Editing an antibody Fv against a phage transcriptional regulator

The target is a phage transcriptional regulator from Enterobacterales, possibly a single domain of it: MKHPAVERAIQIAGSQKSLAVAIGRPQSLISSWLNCKKKVSAKSVPEIVDLTNGEVLAHELRPDLPRVFPAPKD

The starting Fv, with heavy chain (HC) and light chain (LC) each numbered sequentially: VH: EVQLVESGGGLVRPGRSLRLSCTVSGFTFKDYYASWVRQAPGKGLEWISFIRSFRLRGTKEYAASVKGRFTISRDDSKNIAYLQMNSLKTEDTAVYYCTRNPIPSRGKYSDNSREVWGQGTTVTVSS VL: DIQMTQSPSSLSASVGDRVTITCRTSQDINKFFAWYQQKPGKAPKLLIFDATTLQTGVPSRFSGSGSGTVFTLTISSLQPEDFAAYYCQQRNDFPRTFGQGTRLEIK

All structures and binding changes here are computational predictions, unconfirmed by measurement.

The first candidate combines HC p.Arg55Asn, p.Pro102Tyr and p.Asn112Tyr with LC p.Asn30Tyr. In CDR-H2, Arg55 packs against target Asn53 and forms a salt bridge with target Glu55. The two CDR-H3 residues make no steady contact, and Asn30 in CDR-L1 only grazes target Lys2 and Leu34. Given these edits, the binder is predicted to bind better, and all four are kept. HC Asn55 gives up the salt bridge but hydrogen-bonds to target Asn53, while LC Tyr30 lies against target Lys2 and Glu7 and hydrogen-bonds to the latter. The HC tyrosines make no lasting contact here, and no single edit can take the credit.

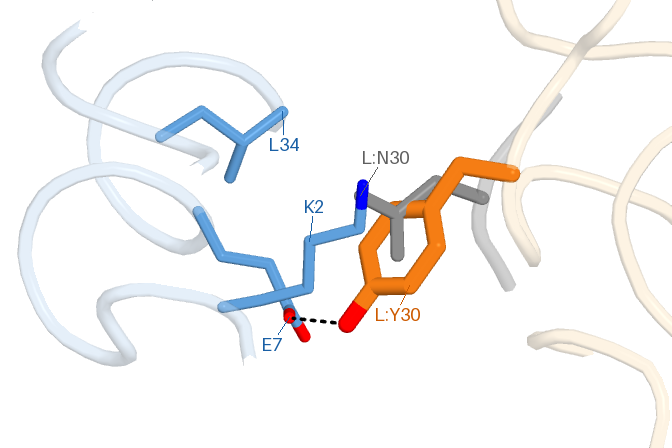
LC p.Asn30Tyr beside target Lys2, Glu7 and Leu34, with the old side chain gray, the new one orange and target residues blue. Each close-up shows one of several predicted models, with close polar atoms joined by dashes; the discussion ignores those that don't recur across predictions.

Next come HC p.Arg52Lys and p.Ser105Asn with LC p.Asn92Tyr and p.Arg96Tyr. HC Arg52 hydrogen-bonds to target Ser18 and the Ala13 backbone, and LC Arg96 to the target Gly14 backbone. HC Ser105 brushes target Glu55, and LC Asn92 target Gly14 through Gln16. Against the best design so far, this variant loses heavily on predicted affinity and is dropped. It has no reliable docked model, but losing two guanidinium groups, each able to donate several hydrogen bonds, is a plausible cause.

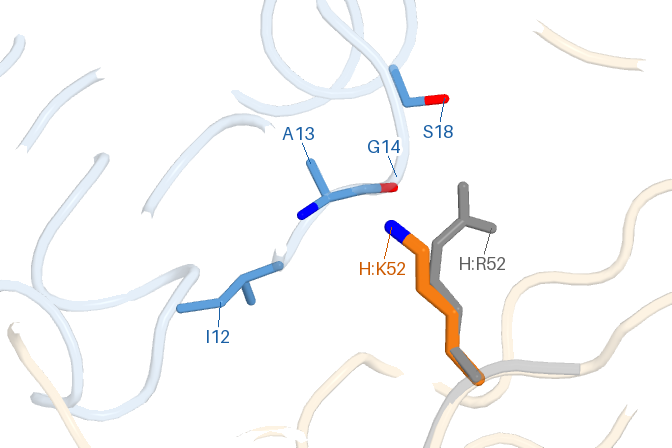
HC p.Arg52Lys, laid onto the earlier design's pose, near target Ile12, Ala13, Gly14 and Ser18.

The third candidate pairs HC p.Tyr33Asn with HC p.Arg114Lys. Tyr33 in CDR-H1 rests on target Ile12 and hydrogen-bonds to its backbone, while Arg114 has no steady contact. The pair is expected to raise affinity greatly and is carried forward. Asn33 keeps the backbone bond without the ring, and Lys114 stays out of contact. HC Asp31 now bonds to target Asn53, and HC Asn55 reaches the target Asp50 backbone and Leu51. Perhaps the smaller residue lets both loops settle closer, though the edits are not separated.

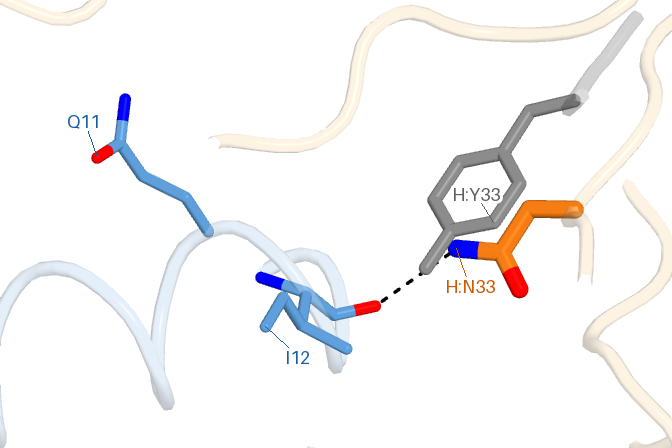
HC p.Tyr33Asn beside target Gln11 and Ile12.

HC p.Arg52Trp and p.Pro104Leu are then tried with LC p.Lys31Tyr and p.Asp50Gln. Besides the Arg52 bonds, this involves HC Pro104, which sits on target Arg8, Gln11 and Ile12, the LC Lys31 salt bridge to target Glu7, and the LC Asp50 hydrogen bond to target Gln11. The predicted effect is much weaker binding, so none is kept. No dependable pose emerges, and with four contacting residues changed the blame cannot be assigned.

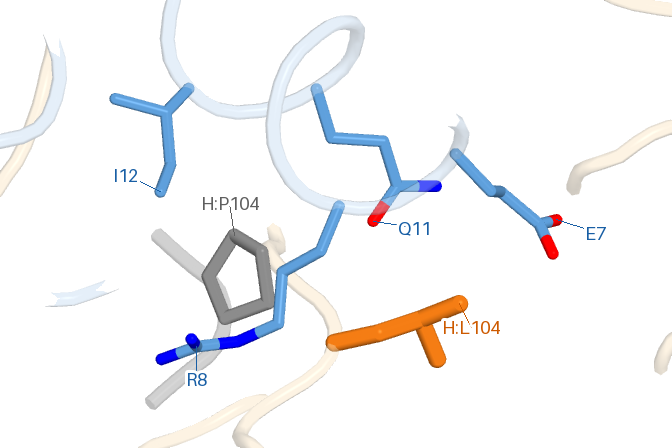
HC p.Pro104Leu near target Glu7, Arg8, Gln11 and Ile12.

In CDR-L3, LC p.Asn92Ser accompanies LC p.Phe94Thr. Asn92 skims target Gly14 and Ser15, and Phe94 lies on Gly14. With these edits the binder is expected to bind far worse, and they are discarded. The complex cannot be modelled with confidence. Glycine exposes a flat stretch of backbone, which a ring may cover better than threonine can.

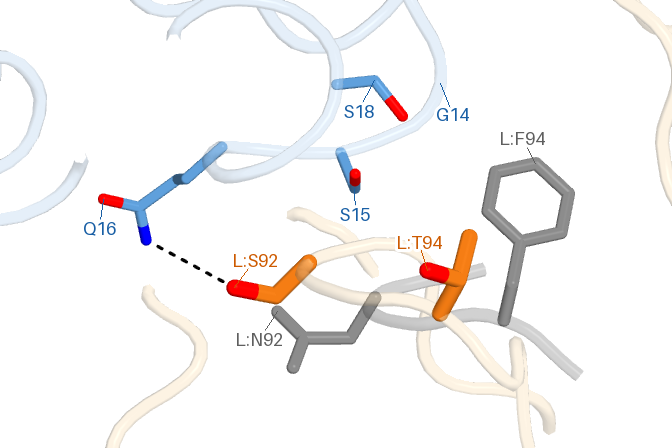
LC p.Phe94Thr and p.Asn92Ser near target Gly14, Ser15, Gln16 and Ser18.

LC p.Tyr30Asn alone reverts the tyrosine that contacts target Lys2 and Glu7. This variant roughly ties with the best design so far on predicted affinity, and Tyr30 stays. Asn30 hydrogen-bonds to target Lys2, while packing is lost between LC Phe32 and target Glu7 and between HC Arg106 and target Glu55. The tyrosine therefore seems dispensable in this background.

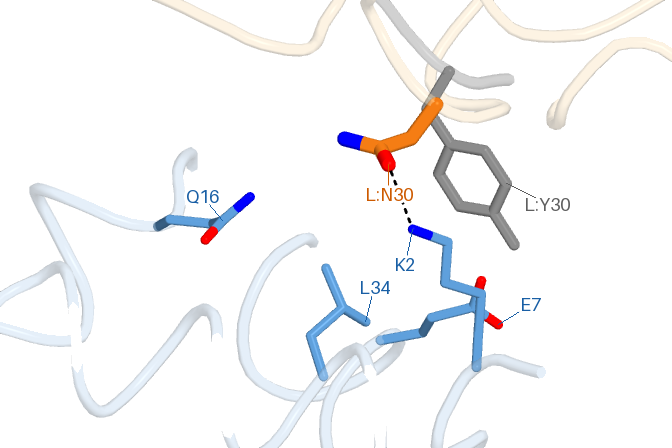
LC p.Tyr30Asn near target Lys2, Glu7, Gln16 and Leu34.

The next candidate joins HC p.Arg52Thr to LC p.Tyr30Val, changing the residue bonded to target Ala13 and Ser18 and the one on target Lys2 and Glu7. These edits are expected to lower affinity sharply and are dropped. Thr52 only grazes Ala13, and Val30 keeps just the Lys2 packing. Since the tyrosine appears dispensable, threonine's short reach is the likelier cause.

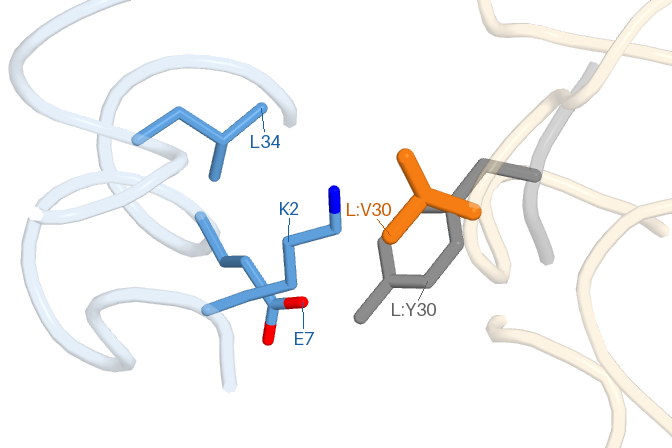
LC p.Tyr30Val near target Lys2, Glu7 and Leu34.

HC p.Asn55Arg comes with HC p.Ile103Leu. Asn55 bonds to the target Asp50 backbone and packs against target Leu51 and Asn53, while Ile103 has only glancing contact with target Ile12. The computed effect is far weaker binding, and the pair is set aside. Leu103 packs against Ile12. Arg55 bonds to Asn53 but loses the backbone bond and does not regain its original salt bridge. LC Asp50 also ends up near the like-charged target Glu7, so the long arginine may be disturbing the overall fit.

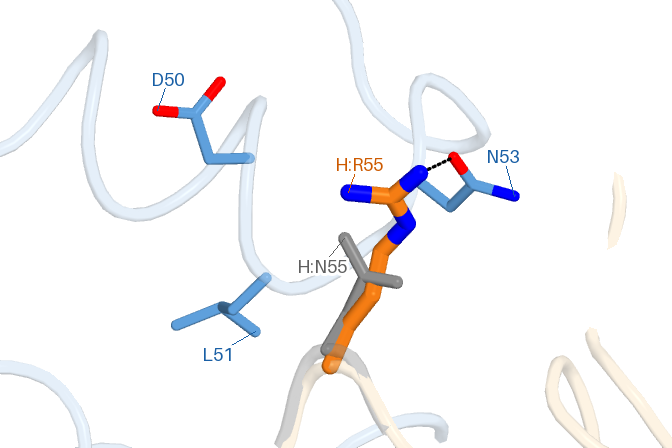
HC p.Asn55Arg beside target Asp50, Leu51 and Asn53.

HC p.Arg52Tyr and LC p.Phe94Tyr alter the partner of target Ala13 and Ser18 and the ring over target Gly14. Given both, the binder is predicted to bind much worse, so neither is kept. There is no trustworthy pose to inspect. Tyrosine probably cannot reproduce arginine's two bonds, which leaves the effect of the added hydroxyl at LC 94 unknown.

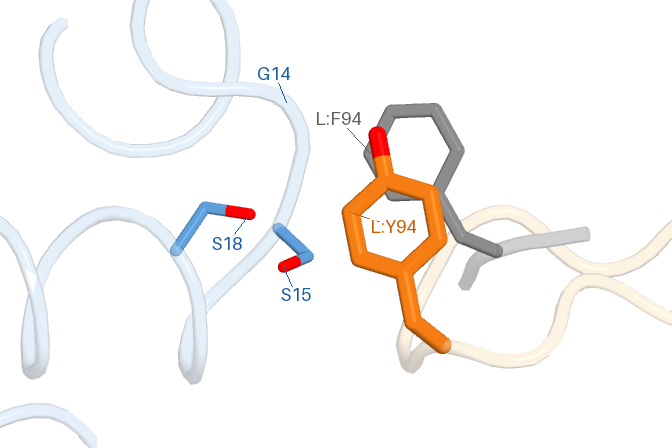
LC p.Phe94Tyr near target Gly14, Ser15 and Ser18.

HC p.Arg52Lys returns with LC p.Arg96Ser, changing the arginines that hold target Ala13, Ser18 and Gly14. Against the best design so far, the variant loses by a wide margin on predicted affinity and is discarded. Again no convincing pose is found. Lysine preserves the charge at HC 52, so either charge alone is insufficient there, or LC Arg96 matters greatly, or both.

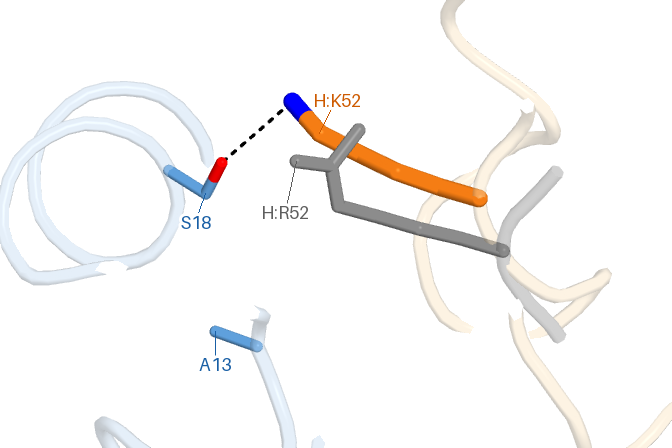
HC p.Arg52Lys near target Ala13 and Ser18.

HC p.Ile103Leu is now made alone, at the CDR-H3 residue that skims target Ile12. It is expected to raise affinity and joins the best design so far. Leucine touches Ile12 just as lightly, so the contacts do not explain the gain. The result does point to HC p.Asn55Arg as the damaging edit in the earlier pair.

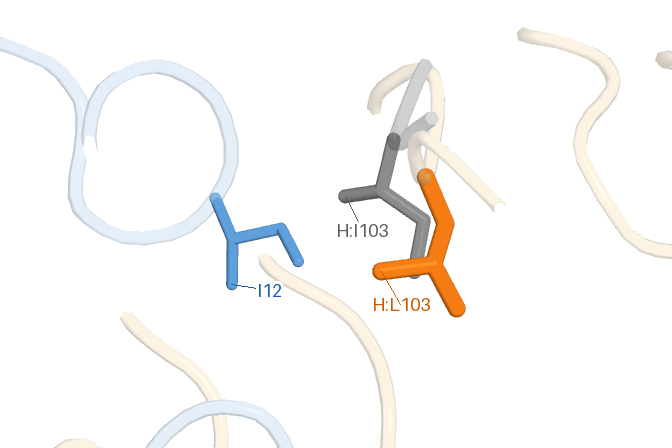
HC p.Ile103Leu beside target Ile12.

Another candidate combines HC p.Arg52Gly with three reversions, HC p.Asn55Arg, HC p.Tyr102Pro and LC p.Tyr30Asn. Arg52 holds target Ala13 and Ser18, Asn55 target Asp50, Leu51 and Asn53, and Tyr30 target Lys2 and Glu7, while Tyr102 has no steady partner. The predicted effect is much weaker binding, and the set is dropped. Gly52 and Pro102 make no steady contact, Arg55 keeps only Asn53, and Asn30 only Lys2. HC Leu56 leaves target Ile12, HC Tyr112 loses a hold it has acquired on target Glu55, and HC Arg106 nears the like-charged target Arg8. Weakening CDR-H2 at two points may loosen the whole heavy-chain side.

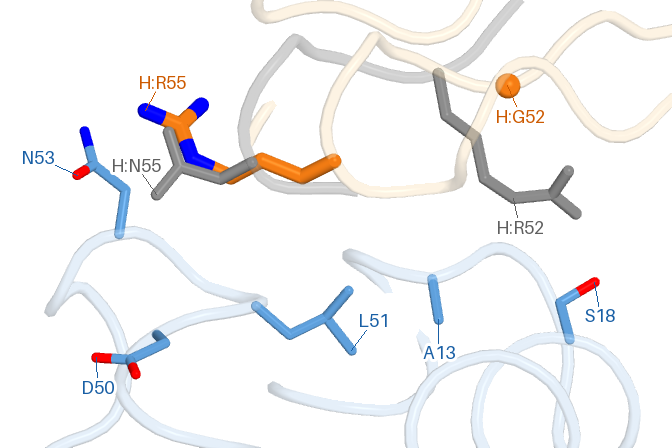
HC p.Asn55Arg and p.Arg52Gly near target Ala13, Ser18, Asp50, Leu51 and Asn53.

HC p.Leu103Tyr is then combined with LC p.Asp50Leu, p.Arg91Ser and p.Phe94Trp. Leu103 grazes target Ile12, LC Asp50 bonds to target Gln11, Arg91 brushes target Gly14, and Phe94 covers Gly14 and Ser15. So edited, the binder is expected to bind far worse, and nothing is kept. No pose is credible. Leucine cannot accept the hydrogen bond from Gln11, and the larger rings may crowd the site, but these causes cannot be separated.

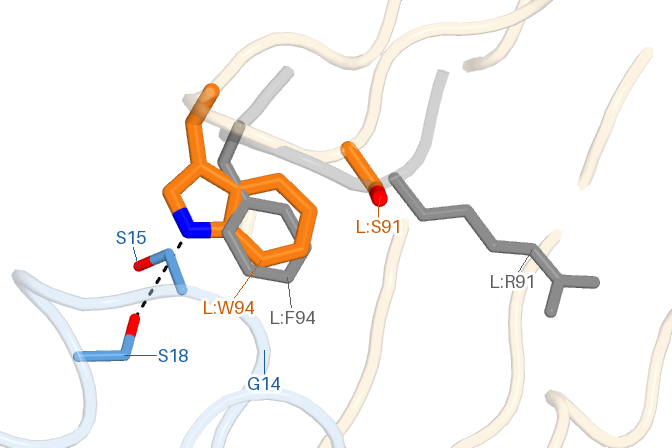
LC p.Phe94Trp and p.Arg91Ser near target Gly14, Ser15 and Ser18.

HC p.Asp31Asn and LC p.Phe94Gly change the residue bonded to target Asn53 and the ring on target Gly14 and Ser15. This variant falls far behind the best design so far on predicted affinity and is dropped, with no reliable pose. Asparagine can still hydrogen-bond, so the missing ring is the stronger suspect.

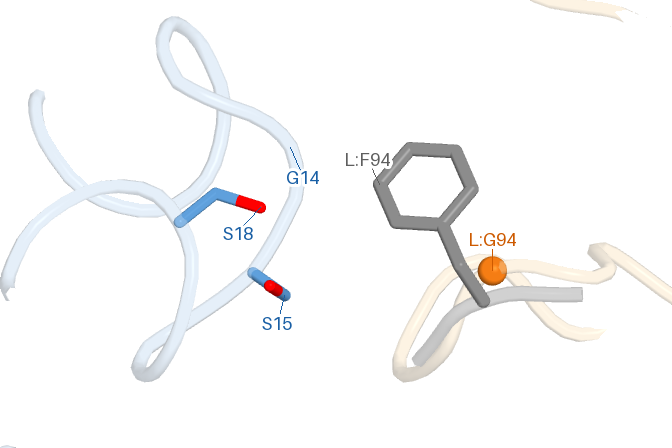
LC p.Phe94Gly, laid onto the earlier design's pose, near target Gly14, Ser15 and Ser18.

HC p.Leu103Phe alone enlarges the side chain that lightly touches target Ile12. It is expected to lower affinity, so leucine stays. Phe103 packs against both Ile12 and target Glu55, showing that more contact need not help. The ring may be too bulky, or a poor neighbor for the carboxylate.

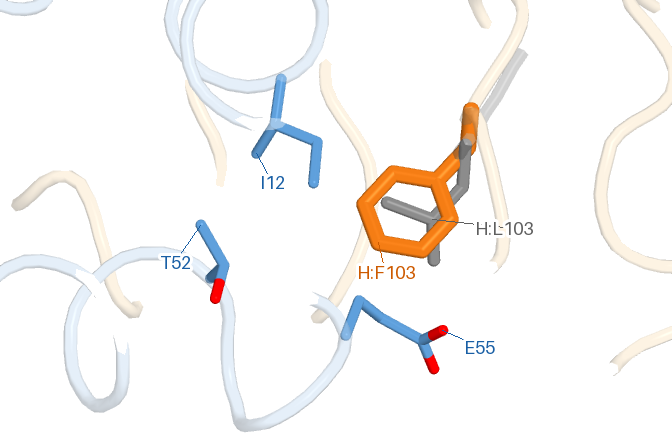
HC p.Leu103Phe near target Ile12, Thr52 and Glu55.

HC p.Asp31Phe replaces the aspartate that hydrogen-bonds to target Asn53. Binding is predicted to get neither stronger nor weaker, and Asp31 is retained. Phe31 packs against Asn53 instead, suggesting that this position accepts either kind of contact.

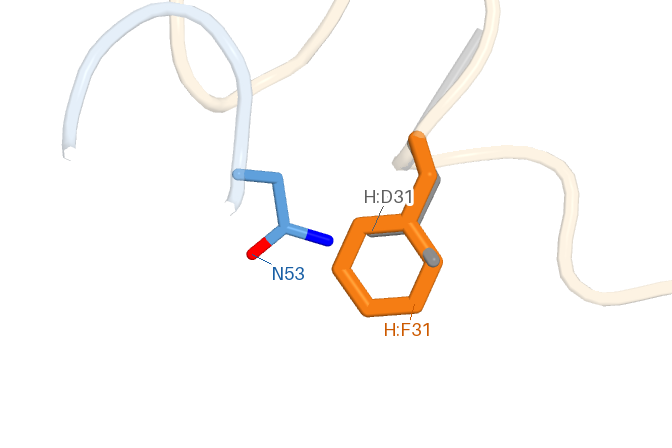
HC p.Asp31Phe beside target Asn53.

The best design overall carries HC p.Tyr33Asn, p.Arg55Asn, p.Pro102Tyr, p.Ile103Leu, p.Asn112Tyr and p.Arg114Lys with LC p.Asn30Tyr. Its interface is confidently modelled, and it is predicted to bind far better than the start: VH: EVQLVESGGGLVRPGRSLRLSCTVSGFTFKDYNASWVRQAPGKGLEWISFIRSFNLRGTKEYAASVKGRFTISRDDSKNIAYLQMNSLKTEDTAVYYCTRNYLPSRGKYSDYSKEVWGQGTTVTVSS VL: DIQMTQSPSSLSASVGDRVTITCRTSQDIYKFFAWYQQKPGKAPKLLIFDATTLQTGVPSRFSGSGSGTVFTLTISSLQPEDFAAYYCQQRNDFPRTFGQGTRLEIK

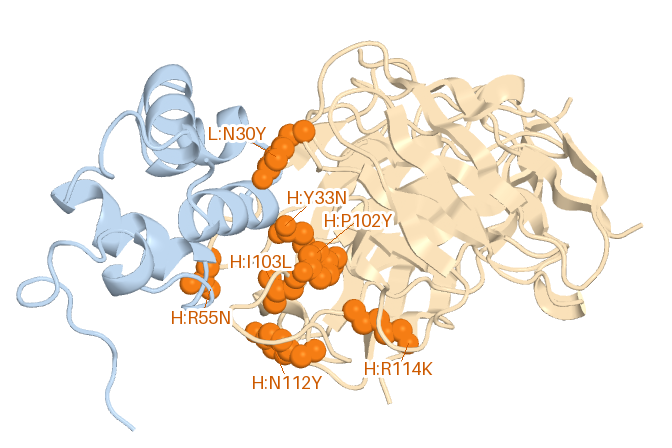
The final complex, with the target pale blue, the binder pale orange and side chains that differ from the start as orange spheres.

The predictions favor a binder that grips the exposed backbone where the target's helix turns into a loop, from Ile12 to Gly14. That means hydrogen-bond donors at HC Asn33, HC Arg52 and LC Arg96, with LC Phe94 lying over the glycine. Every candidate replacing Arg52 or Phe94 is predicted to be far worse, although neither is ever changed alone.

Along that helix, the models keep HC Leu56 and Pro104 packed on target Ile12, LC Phe32 on target Ile10 and Gln11, LC Asp50 bonded to Gln11, and positive LC Lys31 paired with target Glu7. They prefer a compact amide at HC 55 against target Asp50, Leu51 and Asn53, and leucine at HC 103, while HC Ser105 and Tyr112 offer hydroxyls to target Glu55. LC 30 and HC 31 look more tolerant. The predictions argue against arginine at HC 55, a ring at HC 103, and giving up the backbone hydrogen bonds.